# Designing an antibody against an Ada-like metal-binding protein

The target is a metal-binding Ada-like protein from Bacteroidota: MIHHIKLGNTQEERRKVLRTMIRGGAVCLGGYKKAKIYGLLRCTSGMRMKAEHRVFFRDEEEAIKEGYRPCGHCLPEKYKLWKAGLAWAGNVQPHKN

The starting antibody Fv, numbered sequentially along each chain: VH: QVQLVQSGAEVKKPGASVKVSCKASGYTFTNGLMHWVRQAPGQGLEWMGNISLSSGTTNYAEKFKNRVTMTRDTSISTAYMELSRLRSDDTAVYYCARESTDTDDNYWGQGTLVTVSS VL: DIVMTQSPLSLPVTPGEPASISCRSSQNLLHEYVDIDLEWYLQKPGQSPQLLIYKVSNRASGVPDRFSGSGSGTDFTLKISRVEAEDVGVYYCFQFFLNLGTFGQGTKVEIK

This is the structural model for those sequences.
Amino acid sequence: MIHHIKLGNTQEERRKVLRTMIRGGAVCLGGYKKAKIYGLLRCTSGMRMKAEHRVFFRDEEEAIKEGYRPCGHCLPEKYKLWKAGLAWAGNVQPHKN
Amino acid sequence: QVQLVQSGAEVKKPGASVKVSCKASGYTFTNGLMHWVRQAPGQGLEWMGNISLSSGTTNYAEKFKNRVTMTRDTSISTAYMELSRLRSDDTAVYYCARESTDTDDNYWGQGTLVTVSS
Amino acid sequence: DIVMTQSPLSLPVTPGEPASISCRSSQNLLHEYVDIDLEWYLQKPGQSPQLLIYKVSNRASGVPDRFSGSGSGTDFTLKISRVEAEDVGVYYCFQFFLNLGTFGQGTKVEIK
Repeated sequence: MIHHIKLGNTQEERRKVLRTMIRGGAVCLGGYKKAKIYGLLRCTSGMRMKAEHRVFFRDEEEAIKEGYRPCGHCLPEKYKLWKAGLAWAGNVQPHKN
Repeated sequence: QVQLVQSGAEVKKPGASVKVSCKASGYTFTNGLMHWVRQAPGQGLEWMGNISLSSGTTNYAEKFKNRVTMTRDTSISTAYMELSRLRSDDTAVYYCARESTDTDDNYWGQGTLVTVSS
Repeated sequence: DIVMTQSPLSLPVTPGEPASISCRSSQNLLHEYVDIDLEWYLQKPGQSPQLLIYKVSNRASGVPDRFSGSGSGTDFTLKISRVEAEDVGVYYCFQFFLNLGTFGQGTKVEIK
């Protein structure tokens, strides 16, 4: 899990580093730290978030391990599964499929 | 000396599936994104999606997300694109293209012609 | 989704003269998240596409300095200062924004 603010001291530095990580396949998903919600990088709600609230993930497995739930807007099918409570309740690990 | 070598041309009937392979050599396969791009005869380039070679995480264009599956096998340095429920307008040359964080290089396979006809 | 619109779609040129190709995005590509990631490709007849310009204005390795890219926001331009016969083919702009890619329609450059 990578914190957006740790990518650089300025917004310009962070933009450059993040581009490199996305194109390198090292960052594939975004997250909202306060609510522990993960989603697509291009999610409209995620794009409006400030850097101090944003994190990034290599993959879904990492996001789930960090306790993040899928975004109901950009990942509606995964959100429906999570909301049903079977894969995410208590100490049960979410299904990757 | 990165090379991307794709599987040979295919002829398919409507409703079938096709799986195109893209074998990489001369560079580390576990870094970067592998993109898939198609070009219908006499038409422009169309981006289909990509796969992270390190994590296997896929990202598909909306048009293809319900019909395309991208995978990779790092043990043989090969990426795959499978397109299901083929239609005649899926007739195109399909390209793999690679990006890497190591060199800012951009490499394209030779293309694979897929013909869908009854 | 972001739409990339090229103009012109056909560009007949005389060797030695300048040429200019425009690419416009349906959305502002300037973003607080990531740098603008706009590329230009040339596809010569019978070949795979080849990268000319990356990150708006950087020439790829081996690309002659007669090629230059510029722009910001929604408007981007590829310029060829002096067209040569080997420059014929179809030119594409490509944007890659937060792991979503889109090509323009292409601009066919040919000798008139």

All structures and outcomes here are computed predictions, and none has been checked by experiment.

## The light chain's first loop and CDR-H3

The first candidate is VL Glu32Arg, at a CDR-L1 residue that grazes the target's Gln11 and Arg15. It is predicted to bind far more weakly, and no reliable docking arrangement emerges. Turning a negative charge positive beside an arginine probably causes repulsion.

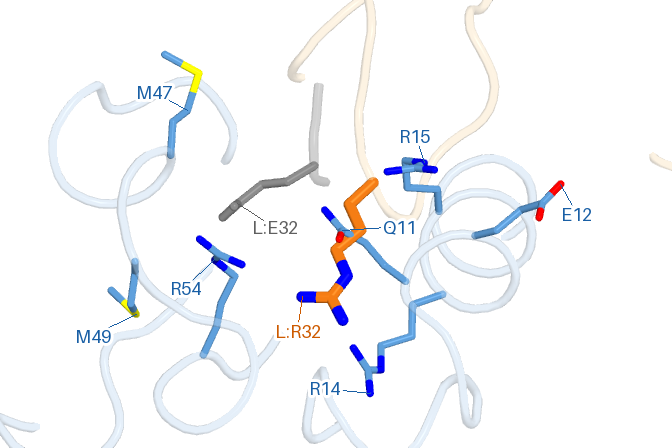
VL Glu32Arg is laid onto the starting pose near target Gln11 and Arg15, with the old side chain gray, the new one orange and target residues blue. Each close-up shows one of several predicted models, with close polar atoms joined by dashes; only those that persist from model to model count as bonds in the text.

Next come VH Thr101Ser, VH Thr103Ser and VL Asn58Asp. Of these, only Thr101 has steady contacts, with target Thr20 and Gly24. The combination is predicted to boost binding and becomes the current lead. Ser101 loses that packing, Ser103 brushes target Arg19, and Asp58 stays out of contact, while VL Tyr33 gains a hydrogen bond to the backbone of target Leu41. The contacts offer no clear explanation, and no single swap can take the credit.

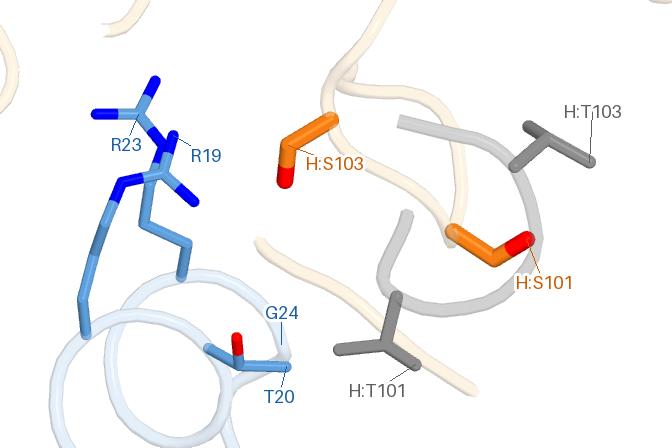
VH Thr101Ser and Thr103Ser are shown with target Arg19, Thr20, Arg23 and Gly24.

Another candidate combines VH Ser55His with VL Asp35Thr and Asp37Glu. Ser55 lies against target Arg58 and Asp59, while Asp35 forms a salt bridge with target Arg15, and Asp37 with Arg19 and Arg23. This is a much poorer predicted binder. Glu37 keeps its salt bridges, but neutral Thr35 cannot form one, and His55 loses touch with Asp59. Either loss could contribute.

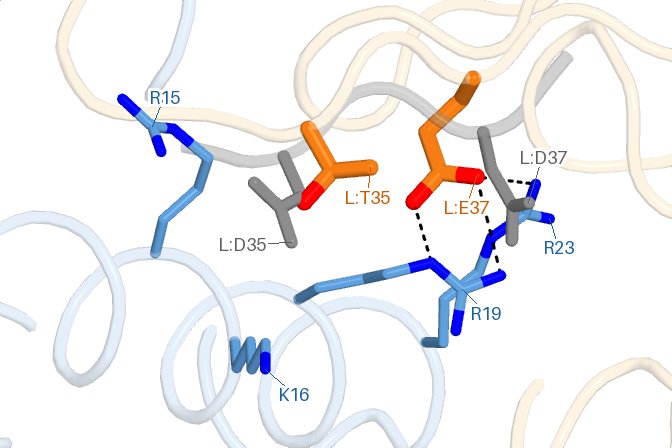
VL Asp35Thr and Asp37Glu are shown with target Arg15, Arg19 and Arg23.

## CDR-H2 and the contacts around target Arg23

VH Asn59Trp replaces a residue that hydrogen-bonds to target Arg42. The swap is expected to reduce affinity sharply. Tryptophan reaches target Leu40, but VH Ser52 loses its hydrogen bond to target Gly25, and some CDR-L3 packing disappears. The rigid ring may be too bulky to fit without disturbing its neighbors.

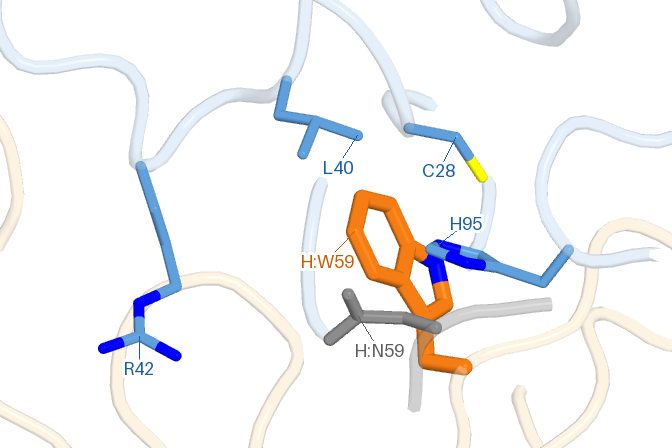
VH Asn59Trp is shown with target Cys28, Leu40 and Arg42.

VH Ser54Gly and Ser103Val alter two light contacts, the former with target Gly25 and Arg58, the latter with Arg19. Together they are predicted to diminish binding greatly. Gly54 makes no steady contact, Val103 leans on target Arg23, and the antibody shifts position. A looser CDR-H2 or a hydrophobic group among the arginines might be responsible.

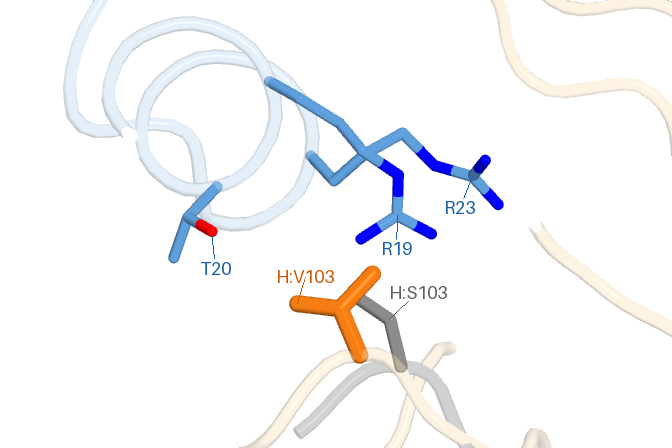
VH Ser103Val is shown with target Arg19, Thr20 and Arg23.

VH Glu99Thr removes a CDR-H3 salt bridge to target Arg23. The result is a better predicted binder and takes over as the current lead. Threonine still rests against Arg23 and now hydrogen-bonds to its backbone, while VL His31 picks up contact with target Met47. A short polar side chain apparently fits here better than a longer charged one, even beside an arginine.

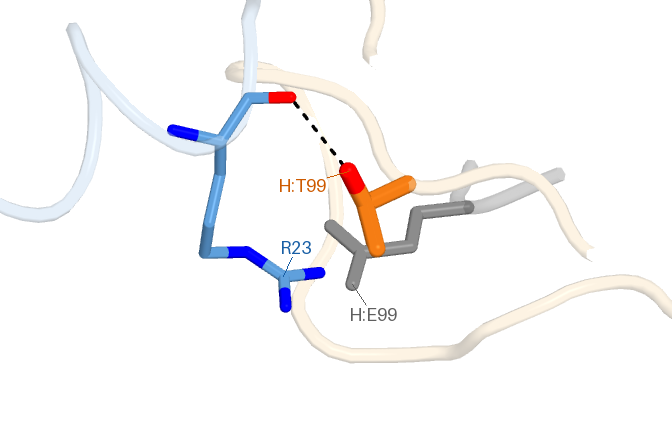
VH Glu99Thr is shown with target Arg23.

## The light chain beside target Arg15 and Arg42

The next candidate carries VH Asn31Gln, VL Asp35Tyr and VL Leu100Asp. Asn31 skims target Gly24, Asp35 pairs with Arg15 and touches Lys16, and Leu100 lies along Arg42. Predicted binding is weaker. Tyr35 spreads across Arg15, Lys16 and Arg19 without a salt bridge, Asp100 meets Arg42 without forming one, and Gln31 changes little. VH Thr99 also loses its hydrogen bond to Arg23, so several causes are plausible.

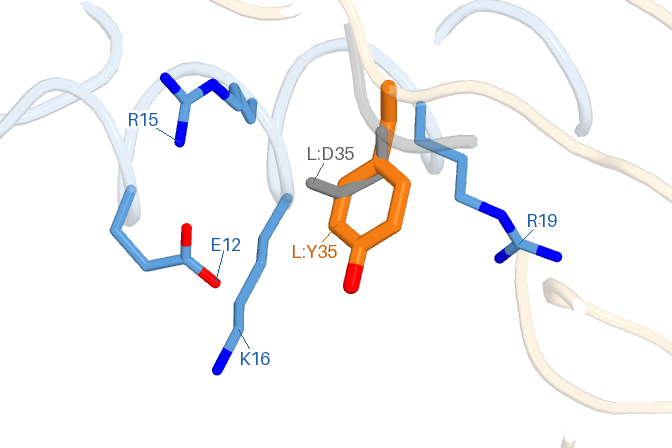
VL Asp35Tyr is shown with target Arg15, Lys16 and Arg19.

VL Leu98Gln changes a CDR-L3 residue nestled against target Leu41, Arg42 and Met47. It is expected to reduce affinity. Glutamine keeps Leu41 and Arg42 but no longer reaches Met47. Its polar amide is probably a poor match for this largely greasy patch.

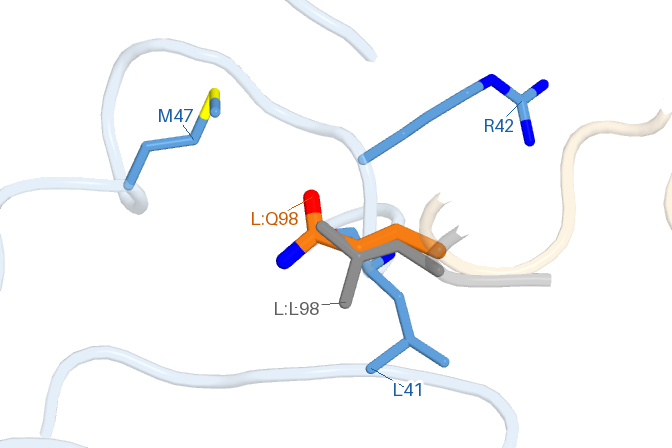
VL Leu98Gln is shown with target Leu41, Arg42 and Met47.

## The heavy chain at target Gly24 and Gly25

VH Gly32Leu adds a side chain where CDR-H1 hydrogen-bonds, backbone to backbone, with target Gly24. This candidate is predicted to bind much more weakly. That bond survives, but VH Thr57 and Thr99 lose theirs to the backbone of target Arg58 and Arg23, respectively. Leucine likely wedges apart surfaces that glycine lets sit close.

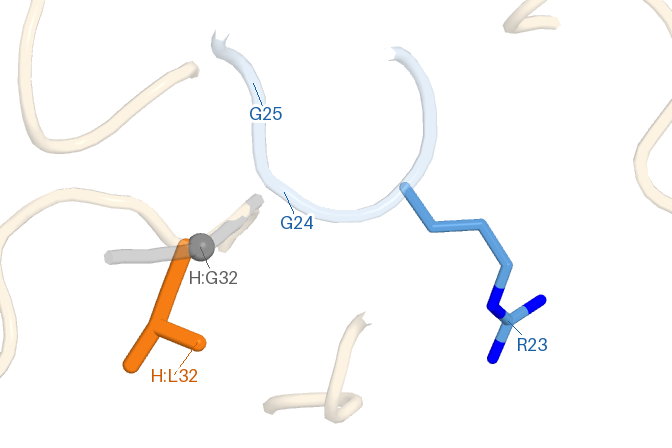
VH Gly32Leu is shown with target Arg23, Gly24 and Gly25.

VH Ser52Leu replaces a serine that sits against target Gly25 and hydrogen-bonds to its backbone. Predicted binding drops steeply. Leucine touches target Gly25, Cys28 and Arg58, but the pose moves and the bond between VH Gly32 and target Gly24 breaks. Extra packing does not seem to replace a small, well-placed hydroxyl.

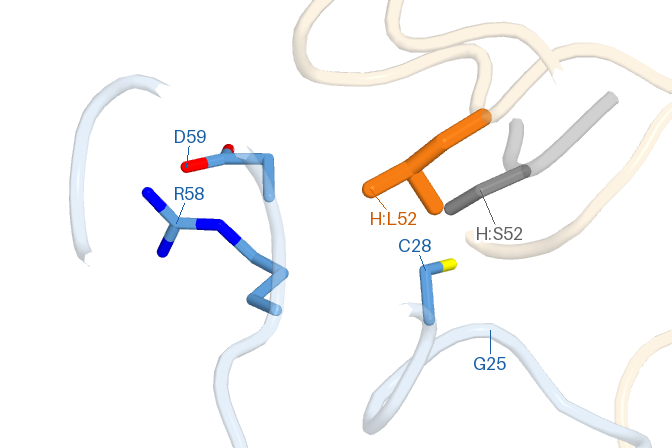
VH Ser52Leu is shown with target Gly25, Cys28 and Arg58.

VH Ser52Arg and Ser55Arg change that same serine and a neighbor, which touches target Arg58 and Asp59 and bonds to the Arg58 backbone. The pair is expected to reduce affinity severely, and the prediction settles on no dependable pose. Long cationic side chains probably crowd this close contact and may repel Arg58.

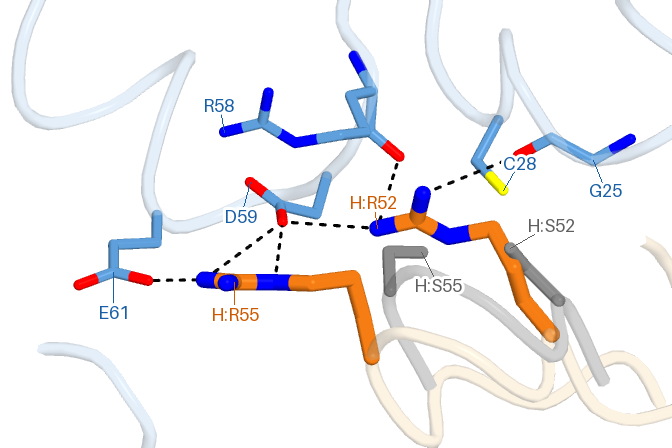
VH Ser52Arg and Ser55Arg are shown with target Gly25, Cys28, Arg58 and Asp59.

## CDR-L3 and neighboring CDR-H2

VL Phe97Leu, Leu98Val and Leu100Ile arrive together. Phe97 contacts target Met47, Leu98 contacts Leu41, Arg42 and Met47, and Leu100 contacts Arg42. Predicted binding is essentially unchanged, and the current lead stays. Positions 97 and 98 both let go of Met47, while Ile100 remains on Arg42. VL Asp35 loses its salt bridge, but CDR-L1 gains backbone hydrogen bonds to target Arg15, which may compensate. Staying hydrophobic may matter more in CDR-L3 than reaching Met47.

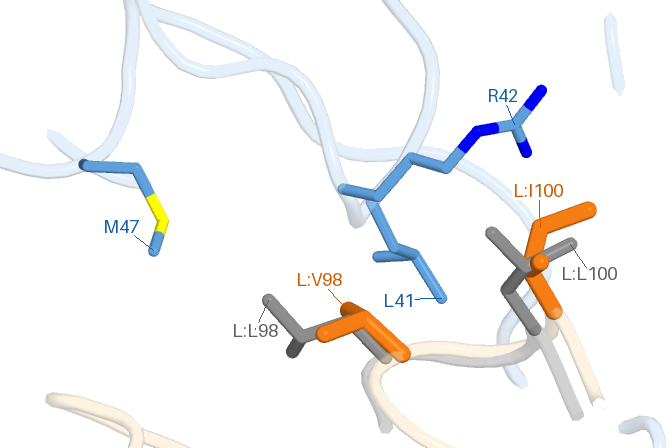
VL Leu98Val and Leu100Ile are shown with target Leu41, Arg42 and Met47.

VH Asn59Met is paired with VH Ser100Ile. Asn59 by now only grazes target Arg42, and Ser100 lightly touches Arg23 and Gly24. The pair is expected to enhance affinity and is carried forward as the current lead. Met59 settles against target Leu40, Ile100 remains peripheral, and VL Ile2 gains contact with Arg42. Flexible methionine may reach Leu40 without the disruption seen with tryptophan, although its effect is not separated from that of Ile100.

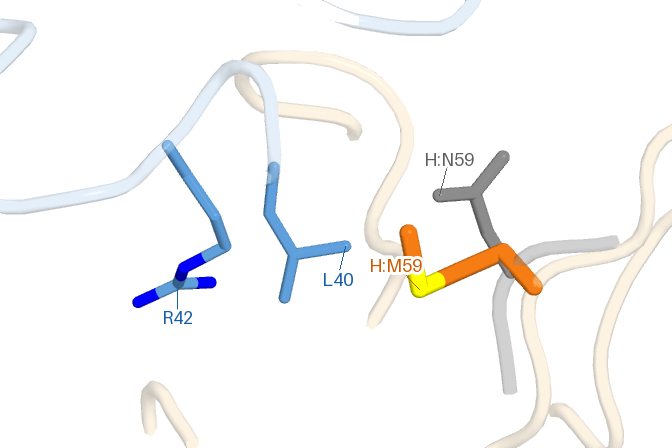
VH Asn59Met is shown with target Leu40 and Arg42.

## The loops along the target's Arg15 to Gly25 stretch

VH Ser52Ile comes with VL Glu32Gly. Ser52 bonds to target Gly25, and the Glu32 backbone bonds to target Gln11 and Arg15. This candidate is a far poorer predicted binder. Gly32 in VL keeps only the Arg15 bond. Ile52 touches Gly25 and Cys28, while CDR-H1 loses its backbone bonds to target Arg23 and Gly24. The resemblance to Ser52Leu suggests crowding at VH 52, though the lost VL charge may also matter.

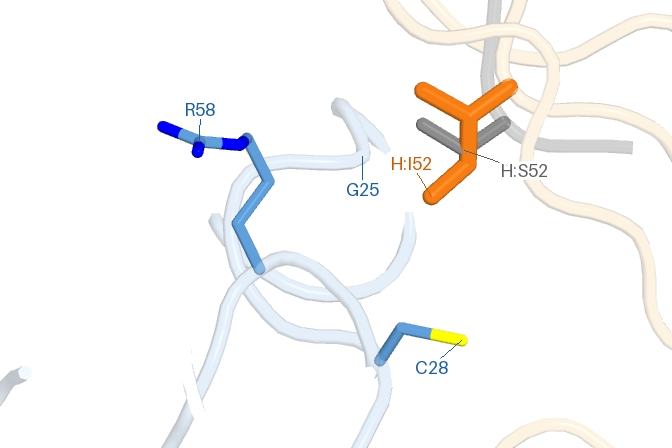
VH Ser52Ile is shown with target Gly25, Cys28 and Arg58.

VL Val34Glu, Leu98Tyr and Leu100Gln replace hydrophobic residues. Val34 rests on target Leu18, Leu98 on Leu41, Arg42 and Met47, and Leu100 on Arg42. The set is predicted to diminish binding heavily. Tyr98 keeps leucine's partners and Gln100 adds a hydrogen bond to Arg42, but Glu34 leaves Leu18 and VL Asp35 loses its salt bridge. Placing a charge at a hydrophobic contact is one plausible cost.

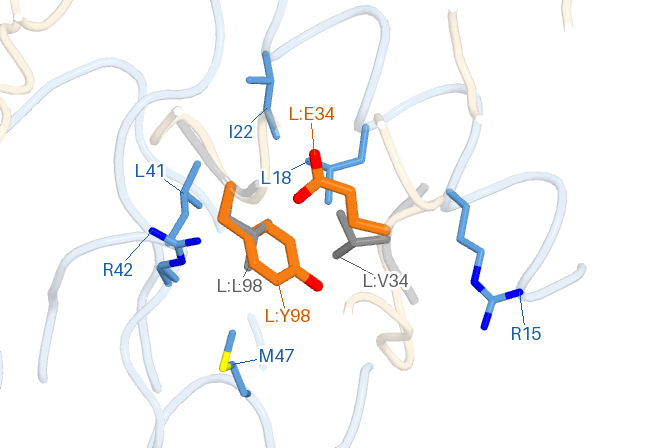
VL Val34Glu and Leu98Tyr are shown with target Leu18, Leu41, Arg42 and Met47.

VH Thr99Trp replaces the threonine that lies against target Arg23 and bonds to its backbone. The swap is predicted to make binding far weaker. Tryptophan still contacts Arg23, but the hydrogen bond disappears, as do those from VH Leu33 and Ser103 to Arg23 and from VH Ser54 to target Gly25. As with glutamate, a larger side chain seems to suit this spot less well than threonine.

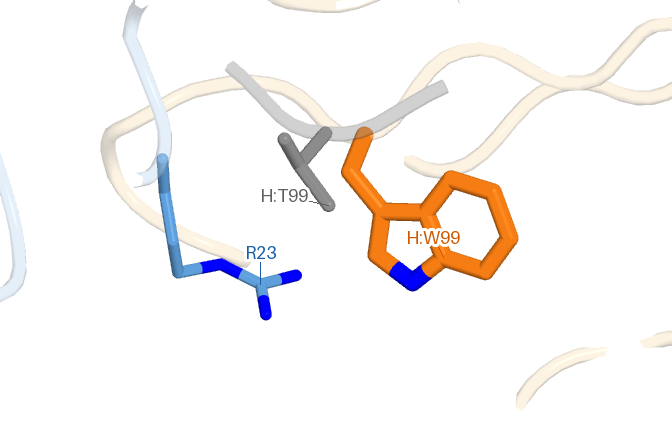
VH Thr99Trp is shown with target Arg23.

## What the target wants

The best design is the candidate that adds Asn59Met and Ser100Ile: VH: QVQLVQSGAEVKKPGASVKVSCKASGYTFTNGLMHWVRQAPGQGLEWMGNISLSSGTTMYAEKFKNRVTMTRDTSISTAYMELSRLRSDDTAVYYCARTISDSDDNYWGQGTLVTVSS VL: DIVMTQSPLSLPVTPGEPASISCRSSQNLLHEYVDIDLEWYLQKPGQSPQLLIYKVSDRASGVPDRFSGSGSGTDFTLKISRVEAEDVGVYYCFQFFLNLGTFGQGTKVEIK

It also carries VH Glu99Thr, Thr101Ser and Thr103Ser, plus VL Asn58Asp. It is predicted to bind far more tightly than the starting antibody, with a confidently modelled interface.

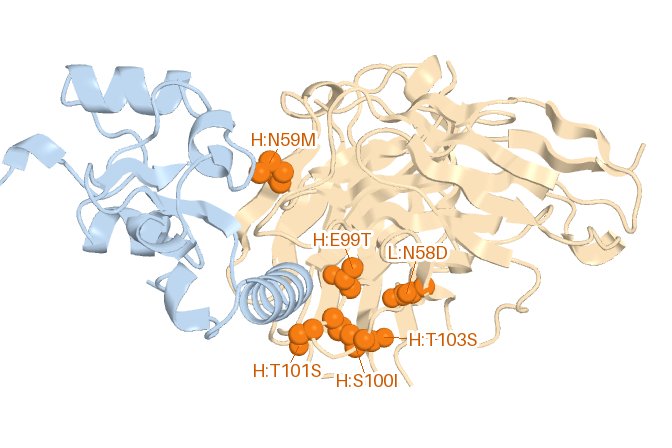
The final complex shows the target in pale blue and the antibody in pale orange, with side chains that differ from the start as orange spheres.

Above all, the predictions favor a close fit to the target's backbone at Arg23, Gly24 and Gly25. That means glycine at VH 32 and small hydroxyl side chains at VH 52 and 99. Serines at VH 54 and 55 extend the hydrogen bonding to target Gly25 and Arg58.

Facing target Arg15 and Arg19, the predictions favor an acidic CDR-L1, with Glu32, Asp35 and Asp37, although the aspartates are never tested alone. Hydrophobic side chains of moderate size appear to suit the rest: VH Met59 on target Leu40, VL Val34 on Leu18, and VL 98 and 100 around Leu41 and Arg42.

The changes to avoid, by these predictions, are bulk at VH 32, 52 and 99, tryptophan at VH 59, a polar amide at VL 98, and new arginines facing the target's own.